Q: The target is the endoribonuclease MazF from Bacillota: MVLQYNSANRTSPNTLVAPITHTTSTLPIVVPIVEKKDSSGKLILDGNVLLGNITCVSKARLSDYITDLSADEMKAVDKAISLSLGINHHYQTLQNMYADKLQYIEKLKNNRTLLQTDLDSKQQQLDKFQELLDTYHFSDIQILADFLVKSQKEM

The starting minibinder is: GKRSIWVLKNSLPFLLSVARANGIENPSYKRVDGEVVVYSDDDDDDSLRFLSRDDSDDLDVVVVRD

Predicted structure:
């Protein structure tokens, strides 16, 4: 399984990086990261990612992998990158379309459940009718209908 | 894709350029308690602090383009 999408990185000697600072900020292009600790509980890393300061560097300067961002941190970083590059409107449109599709899926699941309940109820009624036909020796519903019509004329 | 944190070697020039982009004029640096503090002599409130790996000029960065 490919753990990282990297087609442009495979052919380029350079990559894009953003610095991590301990200086606090409320700017939307600054993303706090949750404290990262090793197996003994020692703090490895904390701070704030400055997505306004994205810089191109040689891959040869990346020496040691430390950790991955969490799913929530990646989401916040992706949003901050799009804000920094001025493409947030397009990203927001895609997110809204995805949310609308999830809501529609839930509606369809609910409708399917209601239809299944109705089918089960109708099948239960049909089973009861078949029991009655078997009990009184009618072979189908038309024979019962003919009997009922005849019974009304004799009244 | 995933985004990851790596050590960037020889990061001091990068830190100075980040400081300039954030309005710190004529930035200087010093090491305090395991951090590199980039500051301007002209403005006491204007500084950036970065975690230092030991005594090296290396800095932790997020790889934006994976």

A: All structures and binding changes here are computed predictions, not laboratory measurements.

Q: Is predicted binding preserved, improved or reduced following V64L+R65S in the binder?

A: Preserved, so the starting design remains the incumbent. The longer leucine keeps valine's backbone hydrogen bond to target L16 and its hydrophobic neighbours, and also reaches target L51. Serine trades contacts with target N9 and L16 for a hydrogen bond to T15.

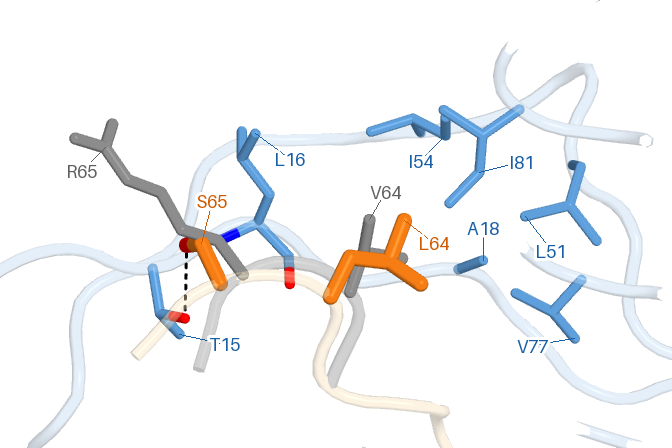
V64L+R65S near target T15, L16, L51 and I54, with old side chains gray, new ones orange and target residues blue. Each close-up shows one of several predicted models, with close polar atoms joined by dashes; the text goes by what most predictions agree on, which may be fewer bonds.

Q: Suppose someone swaps in E35L+F50M+R53E. Is that a predicted upgrade?

A: No, a large downgrade, with no reliable placement on the target. In the incumbent, E35 hydrogen-bonds to target H22, F50 rests against target I20 and T21, and R53 bonds to the target's I44 backbone. Neither leucine nor glutamate can copy those side-chain bonds, and methionine lacks the ring, so any of the changes could be responsible.

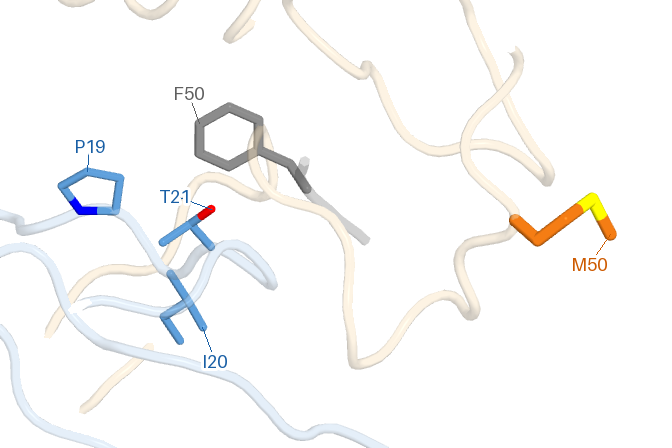
F50M laid onto the earlier pose, beside target P19, I20 and T21.

Q: Does V7I+R65S undermine the incumbent's predicted binding?

A: No, it keeps pace, without replacing it. Isoleucine, branched like valine and well suited to a strand, keeps the backbone pairing with target S63 and D64 and still touches I66. Serine again bonds to target T15, suggesting that position 65 can do without arginine.

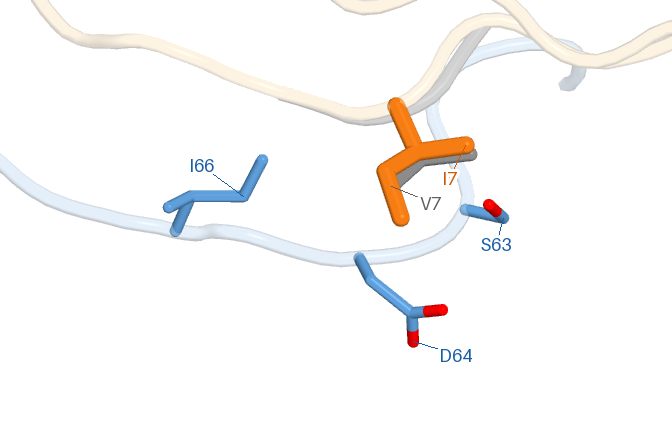
V7I beside target S63, D64 and I66.

Q: Weaker or stronger in the prediction: the binder with V7P+V18I+V64K?

A: Weaker. Proline has no backbone NH to donate, and position 7 loses its pairing with target D64. Charged lysine abandons valine's hydrophobic site among target L16, V17, I54 and I81, along with the backbone bond to L16. Isoleucine at 18 keeps the old contacts, making the other mutations likelier causes.

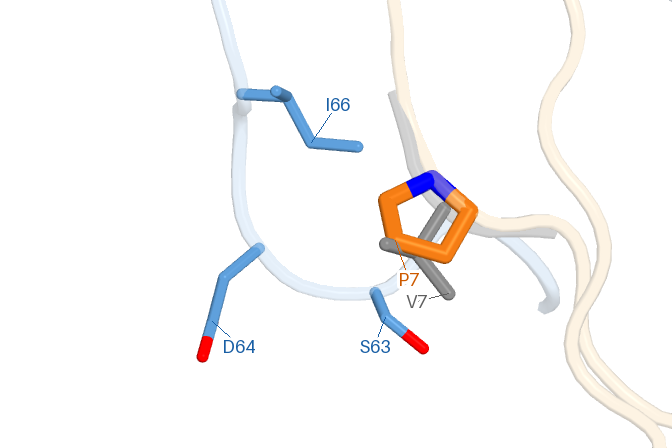
V7P beside target S63, D64 and I66.

Q: Does K9R+E35F+V61I preserve, improve or reduce predicted binding?

A: It reduces it sharply, leaving no trustworthy pose. The incumbent's K9 bonds through its backbone to target R61, E35 bonds to target H22, and V61 lies against target V17 and A18. Each replacement is larger, and phenylalanine gives up the polar bond, but there are no new contacts to show which matters.

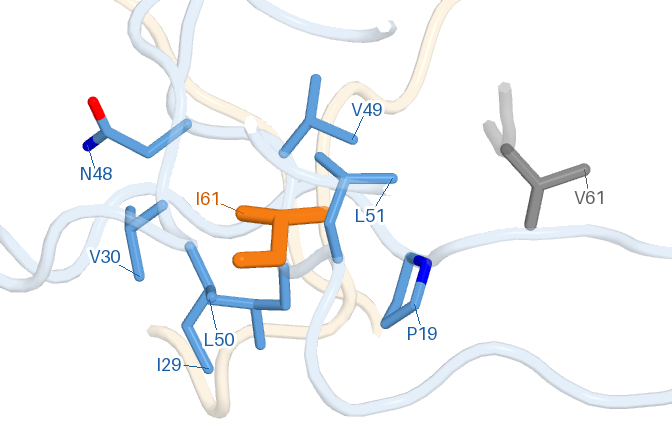
V61I laid onto the earlier pose, near target P19, V49 and L50.

Q: Would K2P+V7I+V64L be an upgrade for predicted binding?

A: Yes, and it becomes the incumbent. Proline loses lysine's salt bridge to target D68 but still touches that residue. Isoleucine keeps the strand pairing, and leucine again reaches target L51. Proline may stiffen the binder's end, but V7I and V64L have each appeared only with other mutations, so the credit cannot be assigned.

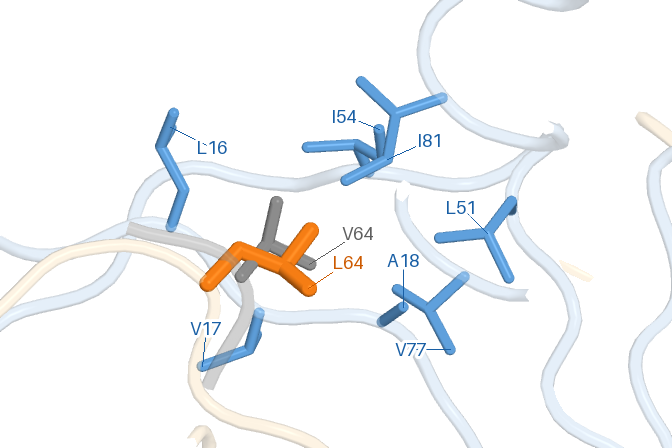
V64L among target L16, V17, L51, I54 and I81.

Q: Does F14L+F50Q undermine what the incumbent is predicted to do well?

A: Yes, it undermines it. Binder F14 covers target P19 and T55, with V17 nearby, whereas leucine reaches only T55. Polar glutamine leaves F50's place on target I20 and T21 and only grazes H22. Hydrogen bonds to target N53, H22 and T21 also disappear. Broad aromatic faces seem to suit this stretch, though neither mutation is tested alone.

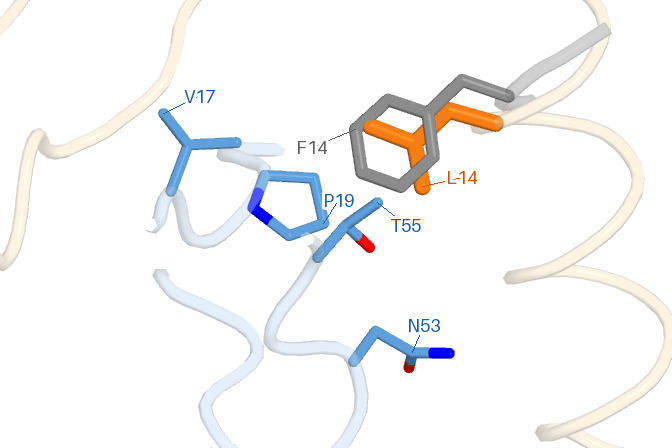
F14L near target V17, P19, N53 and T55.

Q: Is the binder with R3N+R53A+V63A predicted to be weaker or stronger?

A: Much weaker. Short, neutral asparagine loses R3's salt bridge to target D78. Alanine at 53 drops the bond to the target's I44 backbone, and alanine at 63 touches target M1 instead of L62. Backbone bonds to target I20 and L16 vanish too, suggesting that the binder's last strand is loosening.

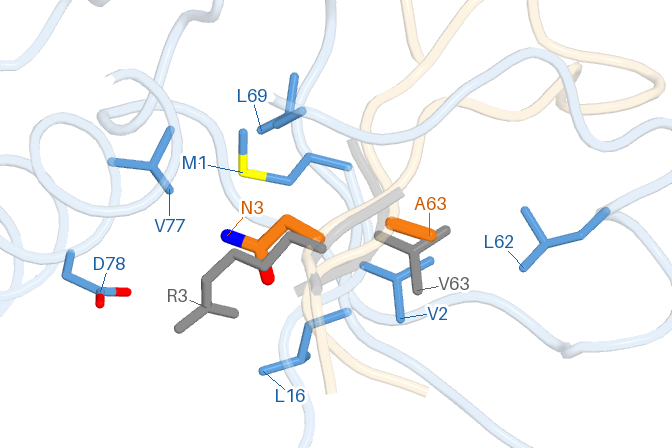
R3N+V63A with target M1, L62, L69 and D78.

Q: Following W6F+V62A+D66N, is predicted binding preserved, improved or reduced?

A: Reduced. Phenylalanine keeps target L62 and Y65 but, being smaller than tryptophan, misses S63 and D64. Alanine loses valine's backbone bond to target A18 and its packing against V49, and merely brushes I20. Position 66 makes no stable contact either way, so the shrunken hydrophobic side chains are the likelier explanation.

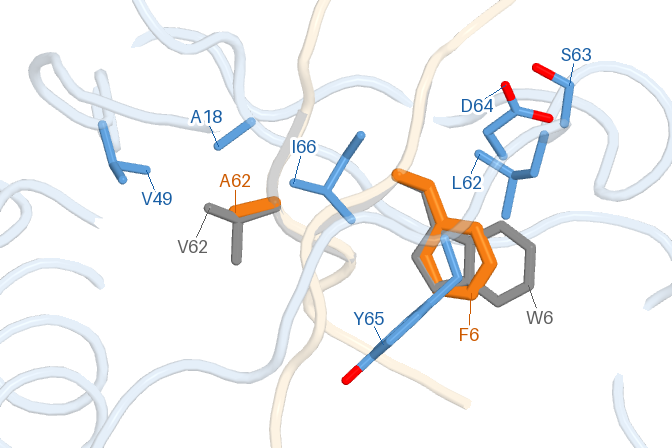
W6F+V62A near target A18, V49, L62 and Y65.

Q: Suppose P2T+F14W+R65H goes in. Is an upgrade expected?

A: No, more of a wash, and the incumbent stays. Threonine touches target D68 as proline does, and histidine keeps the backbone bond to target T15. Tryptophan covers phenylalanine's patch, adds target A18 and hydrogen-bonds to T55, while binder R53 loses its bond to target I44. A larger ring apparently fits, with no net gain in this combination.

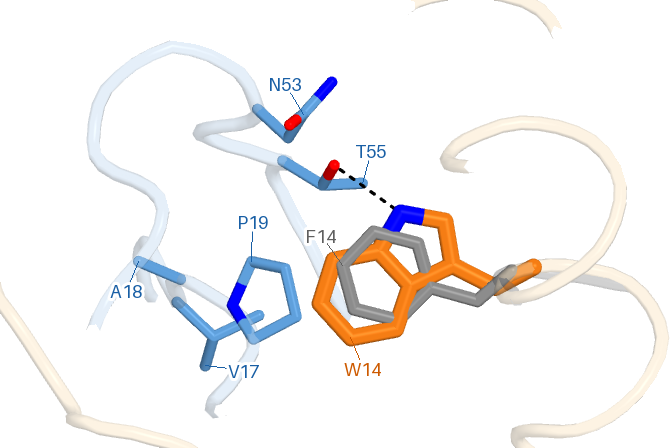
F14W against target V17, A18, P19 and T55.

Q: Does V62D+V63N+L64G undermine predicted binding?

A: Yes, severely, and the binder shifts position. The original residues pack against target I20, V49, L62, I54 and I81, and pair their backbone with target A18 and L16. All of that goes, leaving aspartate bonded to the target's M1 backbone. Burying a charge is costly and glycine offers no side chain, which probably makes this sequence a poor match for so hydrophobic a surface.

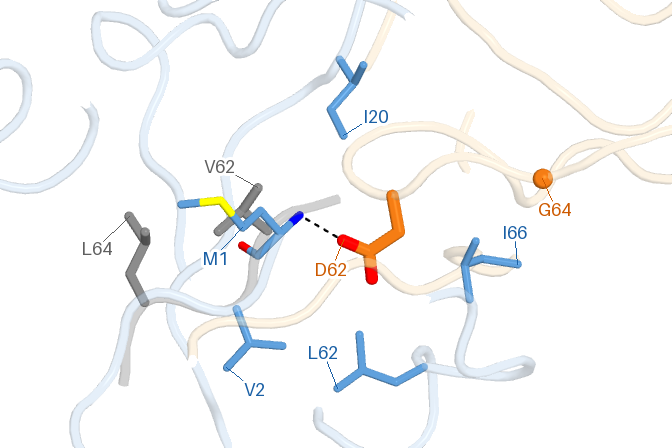
L64G+V62D, with the old binder laid onto the new pose, near target M1, V2, I20 and L62.

Q: Weaker or stronger, as modelled: the binder with I5V+D60K?

A: Stronger, and both mutations are carried forward. Valine keeps the backbone pairing with target I66 and T67, though it no longer reaches L69. Lysine exchanges aspartate's backbone bond to target I20 and packing on L45 and I66 for a hydrogen bond to the I44 backbone. A long, positive side chain may suit that carbonyl, but the mixed gains and losses do not clearly explain the result.

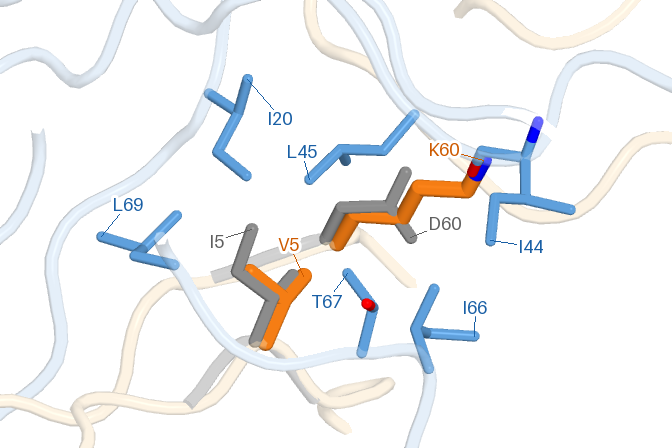
I5V+D60K among target I20, I44, L45, I66 and T67.

Q: Is predicted binding preserved, improved or reduced by R3Y+I7Y+L48I?

A: Improved, giving a new incumbent. Tyrosine at 3 replaces the salt bridge to target D78 with a hydrogen bond, while packing against L69, M74 and V77. A ring tipped with a hydroxyl plausibly suits this hydrophobic patch with an acidic edge. Tyrosine at 7 keeps the strand pairing, and isoleucine at 48 moves from target T23 to T21 and L27. The gain belongs to the set.

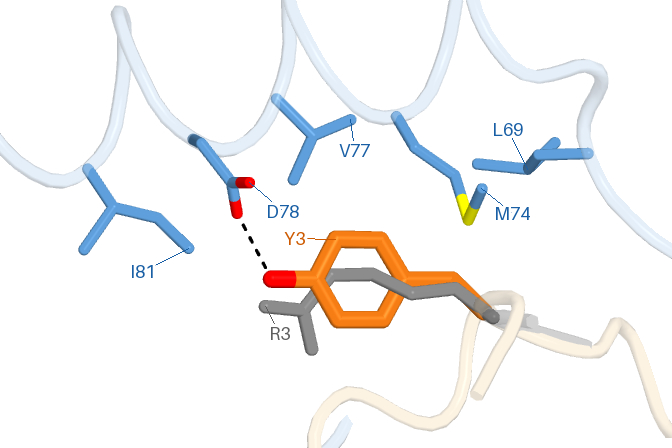
R3Y beside target L69, M74, V77 and D78.

Q: Would swapping in L8K+F50Y+V62N be a predicted upgrade?

A: No, a major downgrade, without a dependable pose. The incumbent's L8 lies against target V57 and R61, where lysine would bring like charges together. V62 sits among target I20, V49 and L69, unpromising surroundings for asparagine. Tyrosine adds a hydroxyl to the ring that touches target P19 and T21. These are possible causes only.

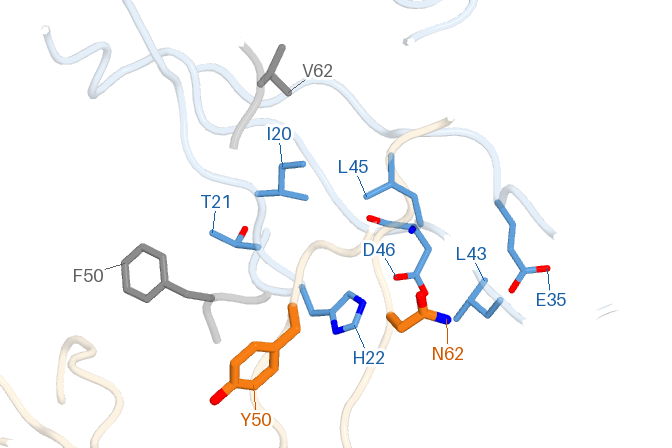
V62N+F50Y laid onto the earlier pose, near target I20, T21, H22 and L45.

Q: Does Y7F+I48S+L51F undermine the incumbent's expected binding?

A: Yes, badly, and no convincing complex emerges. Serine removes most of the side chain that touches target T21 and L27. Phenylalanine at 51 may crowd the spot where leucine fits against target I20, T21 and H22. Y7F only deletes a hydroxyl from a residue that bonds through its backbone, but it cannot be ruled out.

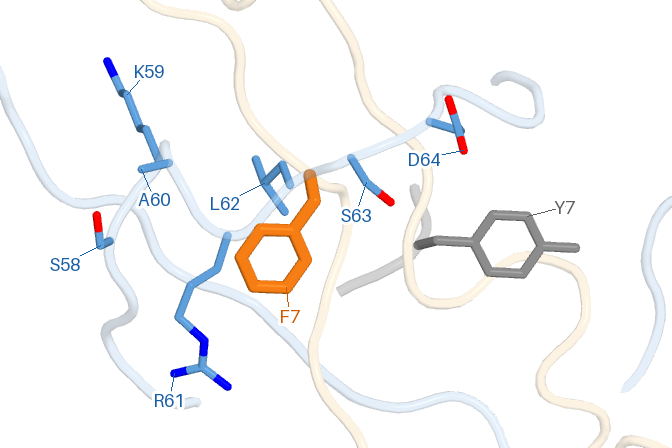
Y7F laid onto the earlier pose, near target R61, L62, S63 and D64.

Q: Is predicted binding weaker or stronger with Y7F+K9L+F14A?

A: Far weaker, with the binder displaced. Positions 7 and 9 lose their backbone bonds to target S63, D64 and R61. Phenylalanine now meets target V77, and leucine just skims I81. Alanine at 14 no longer reaches target P19 or T55. Losing that ring may contribute, though the shift obscures individual effects.

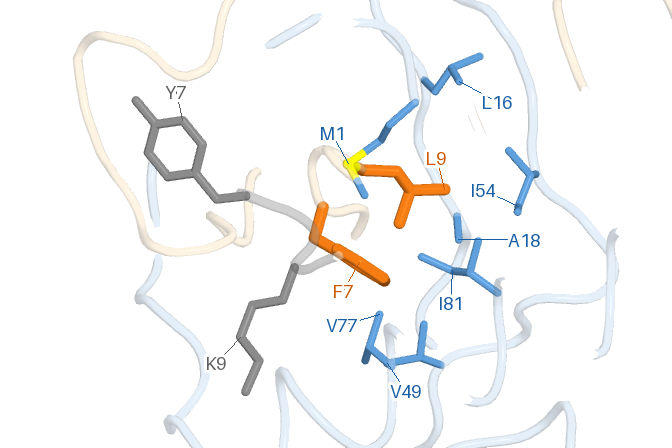
Y7F+K9L, with the old binder laid onto the new pose, near target L16, V77 and I81.

Q: And F14A+R65V: is predicted binding preserved, improved or reduced?

A: Reduced. Valine keeps arginine's backbone bond to target T15 and its contact with L16, while alanine again loses target P19 and T55. Since variants with serine or histidine at 65 hold level, the missing ring is the likelier cause.

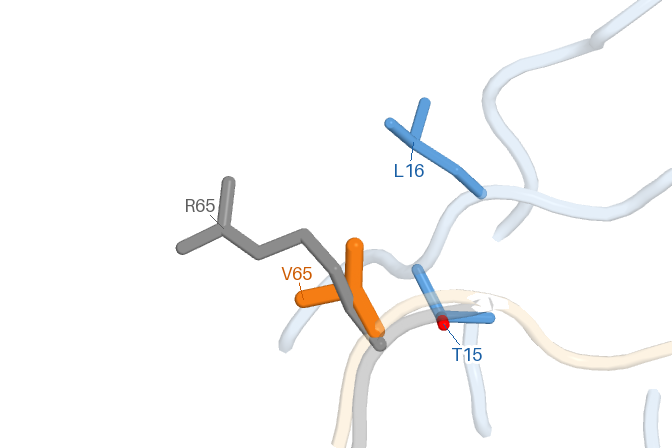
R65V beside target T15 and L16.

Q: Which design is best overall?

A: The one combining K2P+R3Y+I5V+I7Y+L48I+D60K+V64L, with the starting V7 reaching tyrosine by way of isoleucine. It has a confident modelled interface and far better predicted binding than the start: GPYSVWYLKNSLPFLLSVARANGIENPSYKRVDGEVVVYSDDDDDDSIRFLSRDDSDDLKVVVLRD

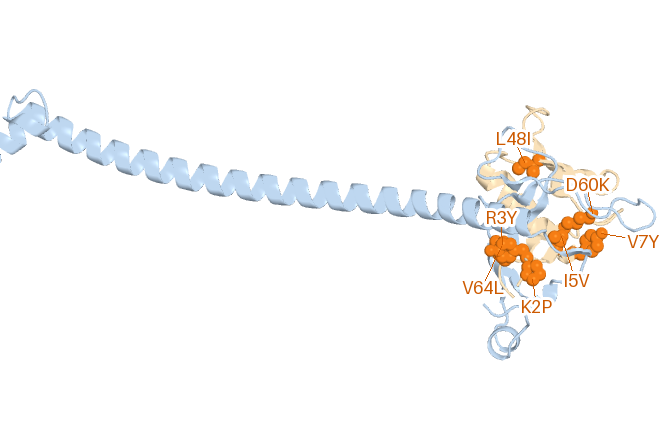
The final complex, with the target pale blue, the binder pale orange and side chains that differ from the start as orange spheres.

Q: What does this target want from a binder?

A: The predictions favor backbone pairing along two stretches: binder positions 3 to 9 with target R61 to L69, and binder 49, 51, 60, 62 and 64 with target L16 to H22.

On that framework, they favor hydrophobic side chains at binder 5, 8, 48, 51 and 61 to 64, and large rings at 6, 14 and 50. The best design also has tyrosine at 3 for the patch beside target D78, glutamate at 35 for target H22, and lysine at 60 for the target's I44 backbone. Binder 2 and 65 appear tolerant, and 7 accepts valine, isoleucine or tyrosine.

The predictions argue against proline in the pairing strand, smaller side chains at 14, and polar or tiny residues at 62 to 64. Each of these lessons is inferred from mutations made in groups.